# Fitting a helical minibinder to a DUF4376 protein

A surface of small aliphatic side chains, bordered by acids and an exposed loop, poses a mixed chemical problem: a binder must cover the greasy part without stranding the polar groups around it. Here that surface belongs to a DUF4376 domain-containing protein from Devosiaceae, and the binder is a 90-residue, two-helix miniprotein.

Target sequence: MAEDWSKVAQEVEAALASIGDVSQPNGYPATIRRVVPGTPDPSTPWIPTEPTITYTPVIALQSDKELRDINGTLIGMTKRTVTISGAAGIAPTDDDTILLGEALTFADAADDATHAWEEIQAVRALSPAGIAVLYDLDLAL

Starting binder: DKKRERRRRRHKRPLERLKDRLLKAMKKQKKDAYIYYKIKIKEVRRKKGGDEEAEEEIEEIEEEMEEKLEKFDKREEKLEKRMDRIIERV

The two are predicted to dock like this:
């Protein structure tokens, strides 16, 4: 009963979606970008194939920690962390990048280059019994 | 037993942190909405002063604000209950 973790992941996704404003009721949009290496043709394996890029829209919650000096003066952020649900439709990796603030399902090369893709430095999963409930992503500063 | 309890705590802690972050985000959204409506009212007074048309417009804005703030309160309550339910299931 407490072990229906896929249902818990769905509830986390619903909780993230509830953090919308009046103009975006489905939460904070983001996109996970993944570069998938091309598979060479077996008949011409010496010819490299073009990689493909996938774009997965996700609902993300950002968290930034403020960095302060000994006097309490704000000097910056120590870490940017993003949380997504295990039910988001992708298991992110540190080889992926993320775009915050926009949900894309597609971008051609020129459009892709216009976006501020951020590196994912680390991924931590809460995965009881091997079922992901949430992922915490540490971003580059 | 202690092993099971330790495992439950490890699973609950990230969810409790998520609950706190979600509620903080909801409270910020409510505050931002309040500020938005207060600026709107200020602009009506600046443009039209205190004439009757301005006061009618301000009353409409205040009513809309009250509805939005109440909607945020209901959403916050639902969010808190959802997170508490999730944490208890762990």
């Amino acid at each position: 009963m407490a072990e229906d973790w896929s249902k818990v992941a769905q509830e986390v996704e619903a909780a993230l979606a509830s953090i919308g404003d009046v103009s975006q009721p489905n939460g904070y949009p983001a996109t996970i970008r993944r570069v998938v290496p091309g598979t060479p043709d077996p008949s011409t394996p010496w010819i490299p194939t073009e990689p493909t890029i996938t774009y997965t829209p996700v609902i993300a919650l950002q968290s930034d920690k403020e960095l302060r000096d000994i006097n309490g003066t704000l000097i910056g952020m120590t870490k940017r962390t993003v949380t997504i649900s295990g039910a988001a439709g992708i298991a992110p990796t540190d080889d992926d990048t993320i775009l915050l603030g926009e949900a894309l399902t597609f971008a051609d090369a020129a459009d892709d280059a216009t976006h501020a893709w951020e590196e994912i430095q680390a991924v931590r999963a809460l995965s009881p019994a091997g079922i992901a409930v949430l992922y915490d992503l540490d971003l580059a500063l | 037993d202690k092993k099971r309890e330790r495992r439950r705590r490890r699973h609950k802690r990230p969810l409790e942190r998520l609950k706190d972050r979600l509620l903080k985000a909801m409270k910020k959204q409510k505050k931002d909405a309040y500020i938005y409506y207060k600026i709107k009212i200020k602009e009506v007074r600046r443009k039209k002063g205190g004439d009757e048309e301005a006061e009618e417009e301000i009353e409409e804005i205040e009513e809309e604000m009250e509805e939005k703030l109440e909607k945020f309160d209901k959403r916050e309550e639902k969010l808190e209950k959802r997170m508490d339910r999730i944490i208890e299931r762990v």

All structures and binding calls are computed predictions of the interface, with no experiment behind them. Each step mutates the parent, the best design so far. Target residues are labelled as such; all others belong to the binder.

## The helical face around target Ala15

Step 1. Predicted binding after p.Leu22Arg + p.Val90Glu deteriorates sharply. In the parent, Leu22 on helix 1 nestles among target Ala15, Leu16, Ile19 and Leu61, while the terminal Val90 rests on target Trp5. The variant has no reliable placement, plausibly because both hydrophobic contacts now face a charge. The starting design remains the parent.

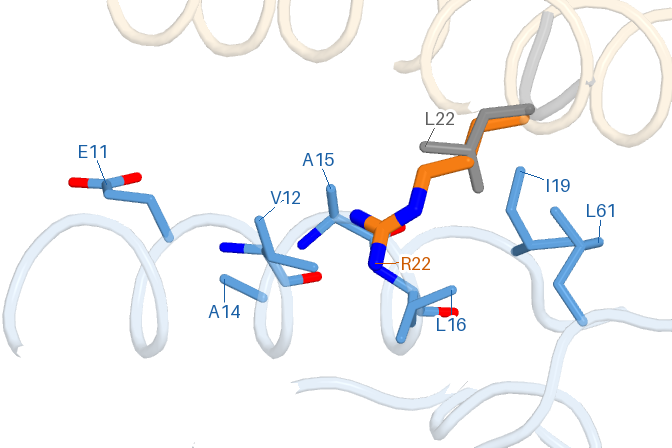
The p.Leu22Arg site near target Ala15, Leu16, Ile19 and Leu61, overlaid on the parent's pose, with the old side chain gray, the new one orange and target residues blue. Here and below, any dashes link polar atoms that lie close in one sampled model; the description keeps to bonds found in a majority of the models.

Step 2. Were the binder to take on p.Arg82Leu + p.Ile86Lys, the expected result would be a large loss of binding. On helix 2, Arg82 forms a salt bridge with target Glu11 and lies across target Ala14 and Ala15; Ile86 contacts target Glu11 and Val12. Exchanging their charged and aliphatic characters probably mismatches these sites, and no convincing complex emerges.

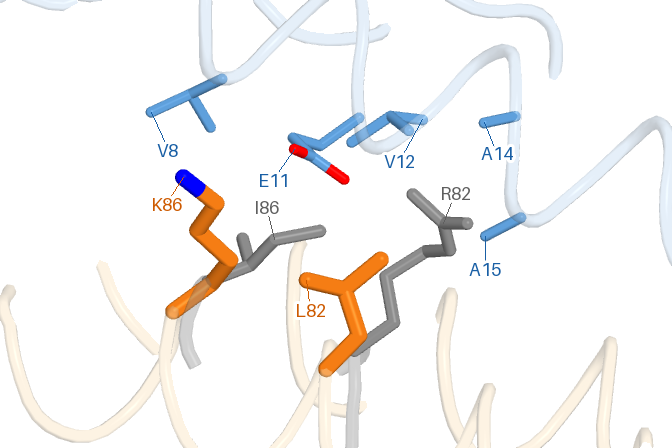
The p.Arg82Leu + p.Ile86Lys sites beside target Glu11, Val12, Ala14 and Ala15, overlaid on the parent's pose.

Step 3. The modelled interaction of the p.Leu22Trp + p.Ala25Leu variant loses much strength against the parent. Ala25 only grazes target Ile19 and Leu61, which Leu22 already covers. Both replacements are hydrophobic but larger, so crowding is a likely cause, although the pose is too uncertain to show it.

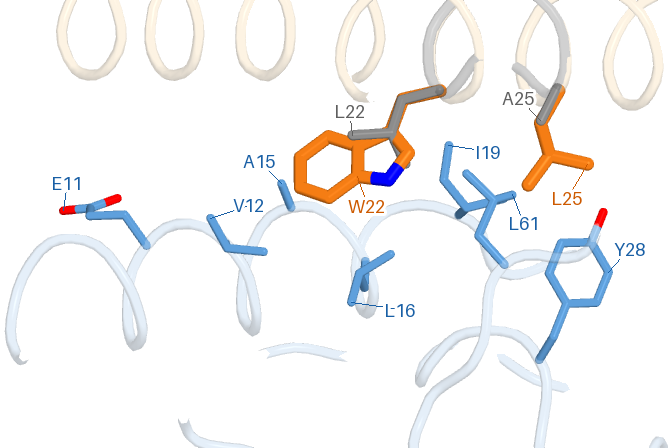
The p.Leu22Trp + p.Ala25Leu sites among target Leu16, Ile19, Tyr28 and Leu61, overlaid on the parent's pose.

## From target Trp5 to Ser18

Step 4. Carrying p.Lys3Val + p.His11Tyr + p.Arg89Met, the predicted complex appears more stable than the parent. Tyr11 keeps the histidine's contacts with target Leu126 and Pro128 and also reaches target Trp5. Met89 settles against target Lys7 and Val8, which arginine merely brushed. Position 3 makes no lasting contact either way.

The added nonpolar packing seems to outweigh the contacts lost between Leu18 and target Thr83 and between Leu22 and target Ala15. All three mutations pass into the new parent.

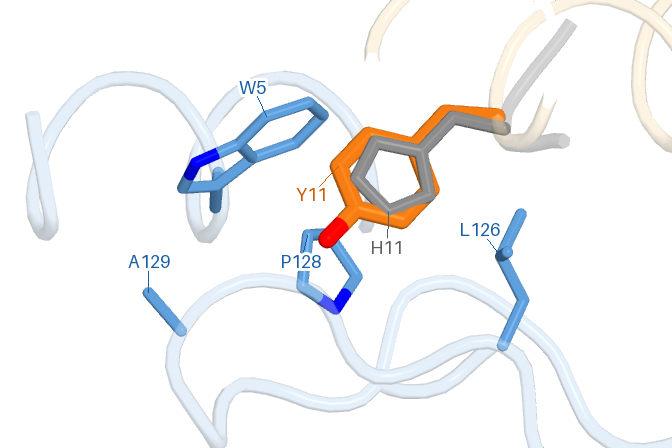
The p.His11Tyr site with target Trp5, Leu126 and Pro128.

Step 5. Next is p.Ala25Val + p.Leu79Tyr + p.Arg82Val, and the predicted call is reduced binding. Val25 meets target Ile19 and Tyr28, and Tyr79 spreads from target Ala15 to Ala14 and Ser18, but Val82 cannot keep the salt bridge to target Glu11.

The binder also shifts. Arg17 pairs with target Asp136 while nearing the like-charged target Lys65, Pro14 leaves target Leu126, and Arg21 trades hydrogen bonds with target Leu61 and Thr83 for one to the target Gln62 backbone. The extra packing apparently does not repay these changes.

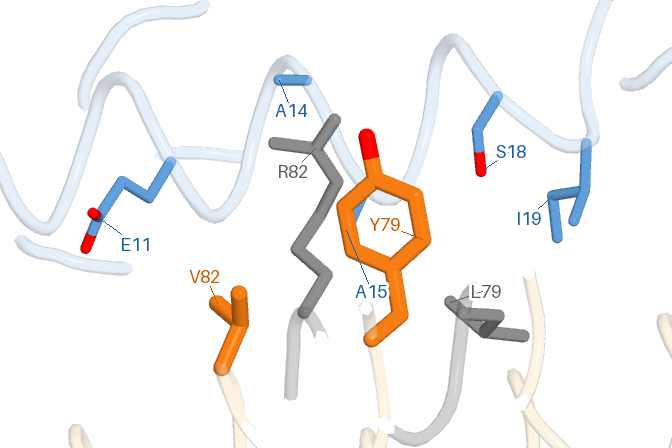
The p.Leu79Tyr + p.Arg82Val sites beside target Glu11, Ala14, Ala15 and Ser18.

Step 6. Placed in the parent, p.Lys68Arg + p.Leu79Phe + p.Arg85Lys shifts predicted binding very unfavorably, leaving no dependable pose. In the parent, Lys68 skims target Val22, Leu79 sits on target Ala15, and Arg85 pairs with target Glu11. Both basic swaps conserve charge, so suspicion falls on the ring at 79, though tyrosine there still allowed a pose.

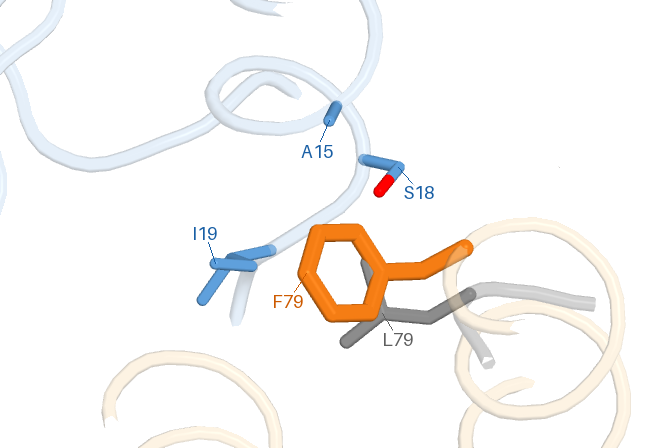
The p.Leu79Phe site facing target Ala15, Ser18 and Ile19.

Step 7. Computed binding after p.Leu22Ile + p.Met26Phe + p.Leu79Ile deteriorates. Ile22 retains target Leu16 and Ile19 but misses target Leu61, and Phe26 gives up the methionine's contact with target Ile19. Ile79 still touches target Ala15. Arg21 loses its hydrogen bond to the target Leu61 backbone, and gains at Lys68 and Met89 evidently fall short. Side-chain shape seems to matter even among hydrophobic residues.

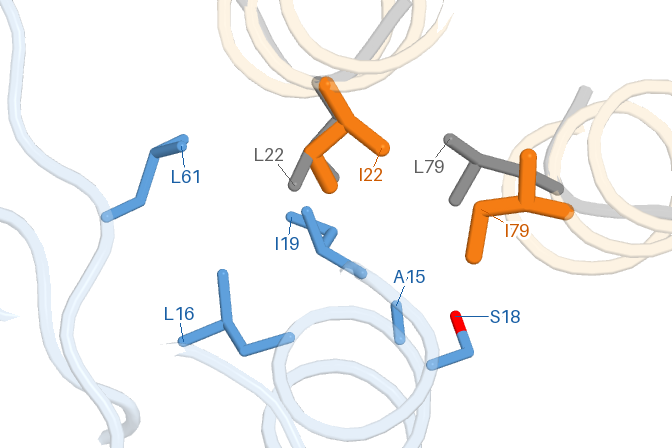
The p.Leu22Ile + p.Leu79Ile sites with target Ala15, Leu16, Ile19 and Leu61.

## The strand surface around target Leu126

Step 8. Were the binder to take on p.Pro14Glu + p.Leu15Phe + p.Leu18Ile, the model would expect essentially no change in binding. Phe15 and Ile18 replace glancing contacts with firmer ones, the former on target Val8, Leu126 and Val133, the latter on target Leu134. However, Glu14 drops the proline's contact with target Leu126, and Arg21 disengages from target Leu61 and Thr83. Even with new contacts at Ala25 and Gln29, the changes appear to cancel, and the parent stays.

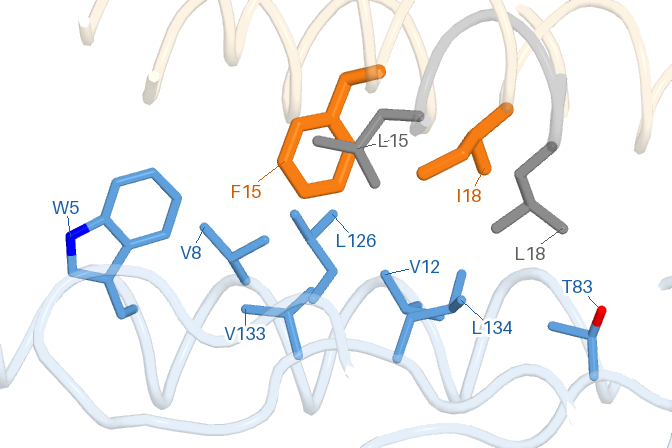
The p.Leu15Phe + p.Leu18Ile sites near target Val8, Leu126, Val133 and Leu134.

Step 9. The p.Tyr11Arg + p.Leu18Arg variant's predicted interaction is far weaker than the parent's, with no settled placement. Tyr11's ring had spanned target Trp5, Leu126 and Pro128, while Leu18 lay loosely near target Val12, Leu61, Thr83 and Leu134. Even a lightly packed position may be a poor home for charge when its surroundings are mostly nonpolar.

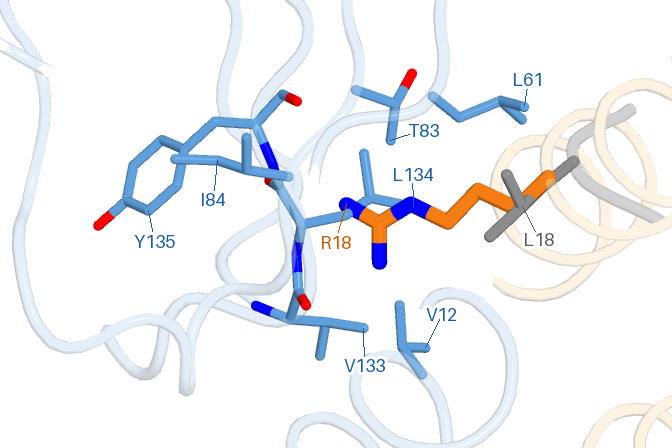
The p.Leu18Arg site near target Val12, Leu61, Thr83 and Leu134, overlaid on the parent's pose.

## The target loop at Ile19 and its surroundings

Step 10. With p.Met26Gln + p.Phe72Tyr, the modelled complex appears more stable than the parent. Gln26 preserves the contact with target Ile19, and Tyr72 engages target Val22, whereas phenylalanine had no persistent partner. Lys68 adds a salt bridge to target Asp21 and packing on target Val22, and Leu22 regains target Ala15. Side chains that combine a nonpolar body with a polar tip may suit this exposed loop. This variant becomes the parent.

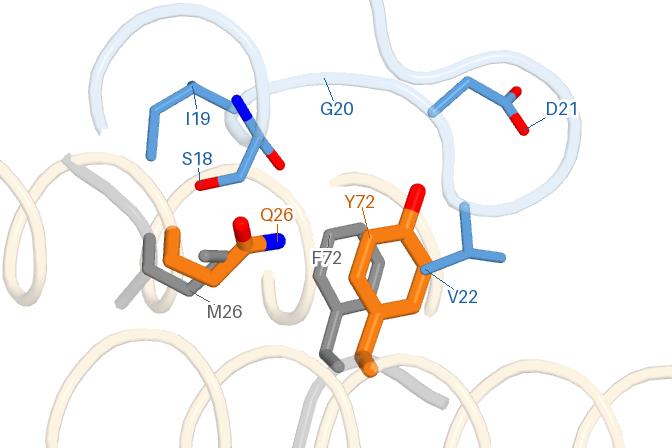
The p.Met26Gln + p.Phe72Tyr sites along target Ile19, Gly20, Asp21 and Val22.

Step 11. For p.Pro14Lys + p.Leu15Gly + p.Leu22Glu, the predicted call is greatly reduced binding, and the binder's position becomes uncertain. Pro14 had rested on target Leu126, with Leu15 loosely alongside. Glycine removes a side chain and tends to loosen a helix, while Glu22 would bring a carboxylate into the hydrophobic cluster of target Ala15, Leu16, Ile19 and Leu61. Either could contribute.

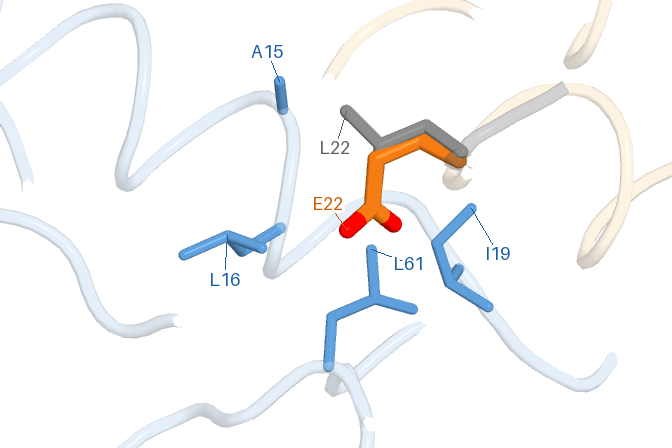
The p.Leu22Glu site among target Ala15, Leu16, Ile19 and Leu61, overlaid on the parent's pose.

Step 12. Introducing p.Arg75Gln + p.Leu79Ala shifts predicted binding favorably. Arg75 had hydrogen-bonded to the backbone of target Ser18 and Val22 and leaned on target Val22 and Pro25. Gln75 instead lies against target Ser18 and Ile19 and bonds to the target Gly20 backbone, as Gln26 now does too. Ala79 leaves target Ala15 and only skims target Ser18 and Ile19.

Arg21 exchanges its contacts with target Leu61 and Thr83 for a salt bridge to target Asp136. The shorter side chains plausibly let the loop sit more snugly, and both are carried forward.

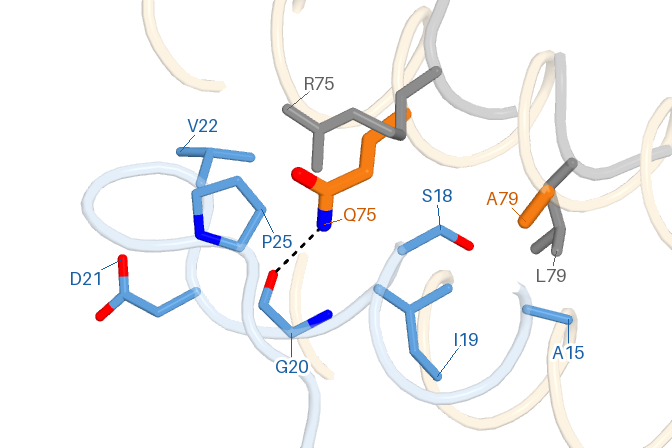
The p.Arg75Gln + p.Leu79Ala sites beside target Ala15, Ser18, Ile19, Gly20 and Val22.

Step 13. Predicted binding after p.Ala25His + p.Glu80Gly deteriorates. Ala25 contacts target Tyr28, whereas histidine turns to target Leu61. Arg21 moves its hydrogen bond from target Ser63 to Thr83, and Gln75 slips off target Ser18. Position 80 has no stable contact in either form, so any cost there is probably indirect, through a more flexible helix 2.

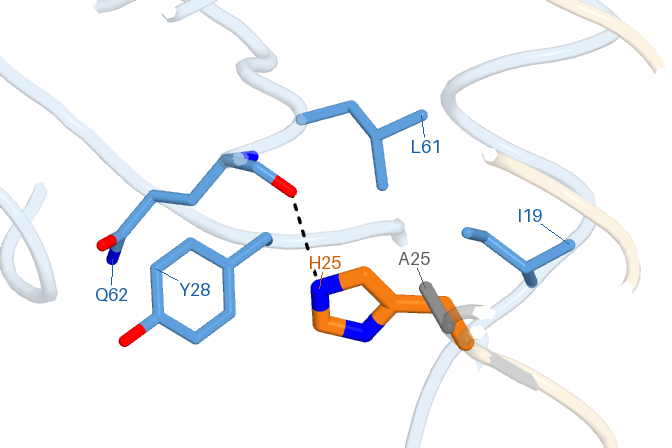
The p.Ala25His site with target Ile19, Tyr28 and Leu61.

## The outer surface and the polar border

Step 14. Were the binder to take on p.Lys2Asn + p.Arg46Glu, the expected result would be about the same binding. Neither helix 1 position engages the target before or after, which probably explains why even a charge reversal passes unnoticed. The parent is retained.

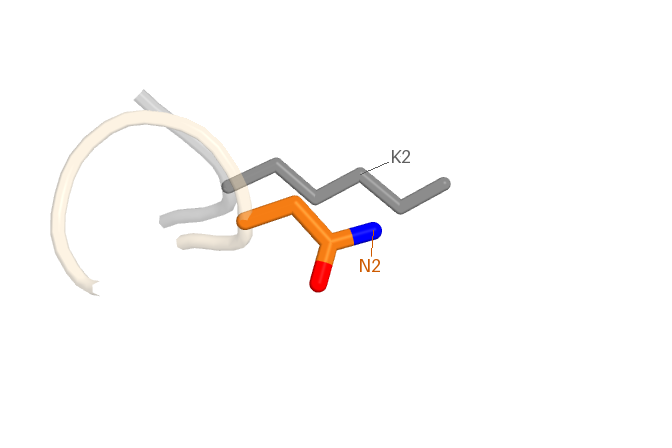
The p.Lys2Asn site, with no target residue close enough to draw.

Step 15. The computed interaction of the p.Arg82Ala + p.Met83Asn variant loses a great deal of strength, and no credible pose remains. Alanine cannot reproduce Arg82's salt bridge to target Glu11 or its reach over target Ala14 and Ala15. Asn83 puts a short polar group where methionine covered target Ala15. Together they likely strip helix 2 of much of its grip.

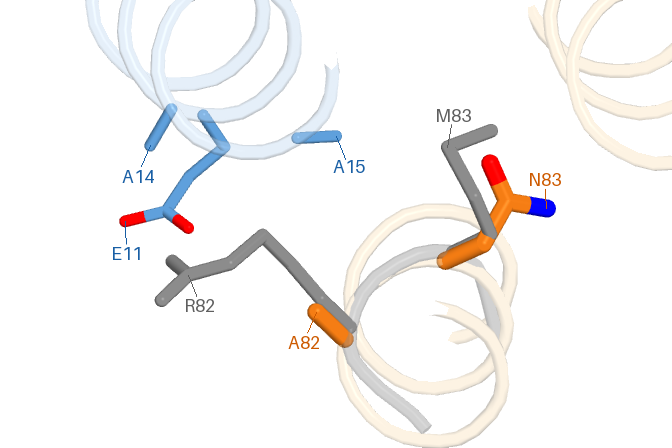
The p.Arg82Ala + p.Met83Asn sites facing target Glu11, Ala14 and Ala15, overlaid on the parent's pose.

Step 16. Carrying p.Leu15Tyr + p.Gln75Leu, the predicted complex appears less stable than the parent. Tyr15 packs more firmly on target Leu126 and Val133, but Tyr11 loses target Trp5 and Pro128, and Leu18 moves from target Thr83 to Val12. Leu75 turns from target Ser18 and Ile19 toward Val22 and Pro25, and has no amide to offer the target Gly20 backbone. The new packing seems to displace more useful contacts.

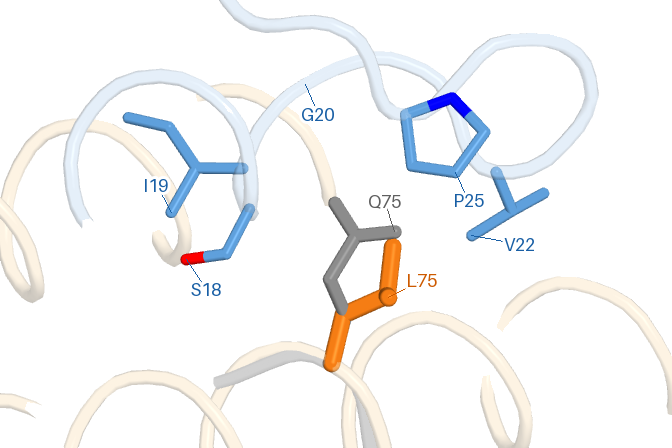
The p.Gln75Leu site near target Ser18, Ile19, Gly20, Val22 and Pro25.

Step 17. For p.Arg21Trp + p.Gln26Met + p.Arg82Phe, the predicted call is severely reduced binding, with no trustworthy pose. The parent links Arg21 to target Ser63 and Asp136, Gln26 to the target Gly20 backbone, and Arg82 to target Glu11. Met26 worked in earlier parents, so replacing the arginines with bulky, uncharged rings is the likelier cause.

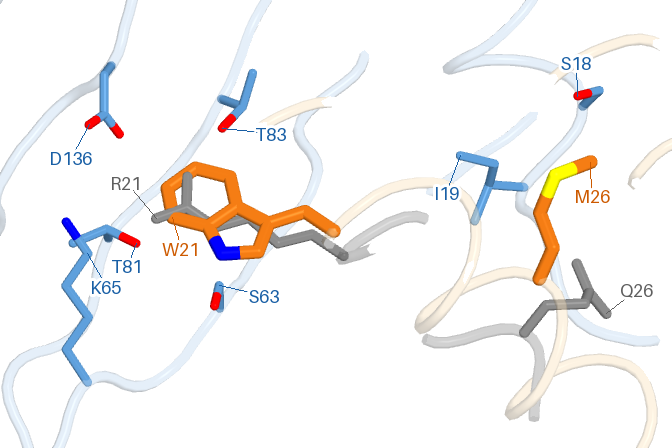
The p.Arg21Trp + p.Gln26Met sites with target Ile19, Ser63, Thr83 and Asp136.

## The assembled interface

The best design comes from step 12 and carries p.Lys3Val + p.His11Tyr + p.Met26Gln + p.Phe72Tyr + p.Arg75Gln + p.Leu79Ala + p.Arg89Met. Its predicted binding is far better than the starting design's, and its interface is modelled with confidence.

Final binder: DKVRERRRRRYKRPLERLKDRLLKAQKKQKKDAYIYYKIKIKEVRRKKGGDEEAEEEIEEIEEEMEEKLEKYDKQEEKAEKRMDRIIEMV

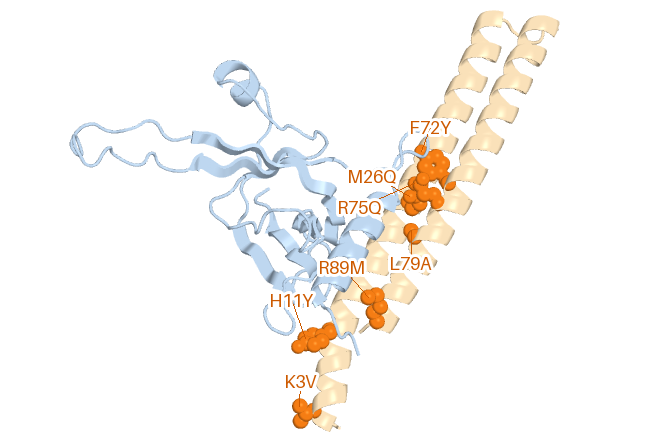
The whole final complex, with the target pale blue, the binder pale orange and side chains that differ from the start as orange spheres.

No mutation was tried alone, so individual preferences remain inferences. The predictions favor a well-fitted hydrophobic center: Leu22 among target Ala15, Leu16, Ile19 and Leu61, with Met83 on target Ala15 and Ile86 on target Val12. At one end, they favor an aromatic Tyr11 across target Trp5, Leu126 and Pro128, supported by nonpolar Met89 on target Val8 and Val90 on target Trp5.

Around the border, they favor long basic side chains, with Arg21 reaching target Asp136 and Arg82 reaching target Glu11. The target loop is best served by glutamines at 26 and 75, which bond to its Gly20 backbone, and by Tyr72 against its Asp21 and Val22. Small residues at 25 and 79 appear to leave room for this fit.

The predictions argue against charge at 18, 22 or 86, reshaping Leu22, adding bulk at 25 or 79, and replacing Arg21 or Arg82 with uncharged side chains.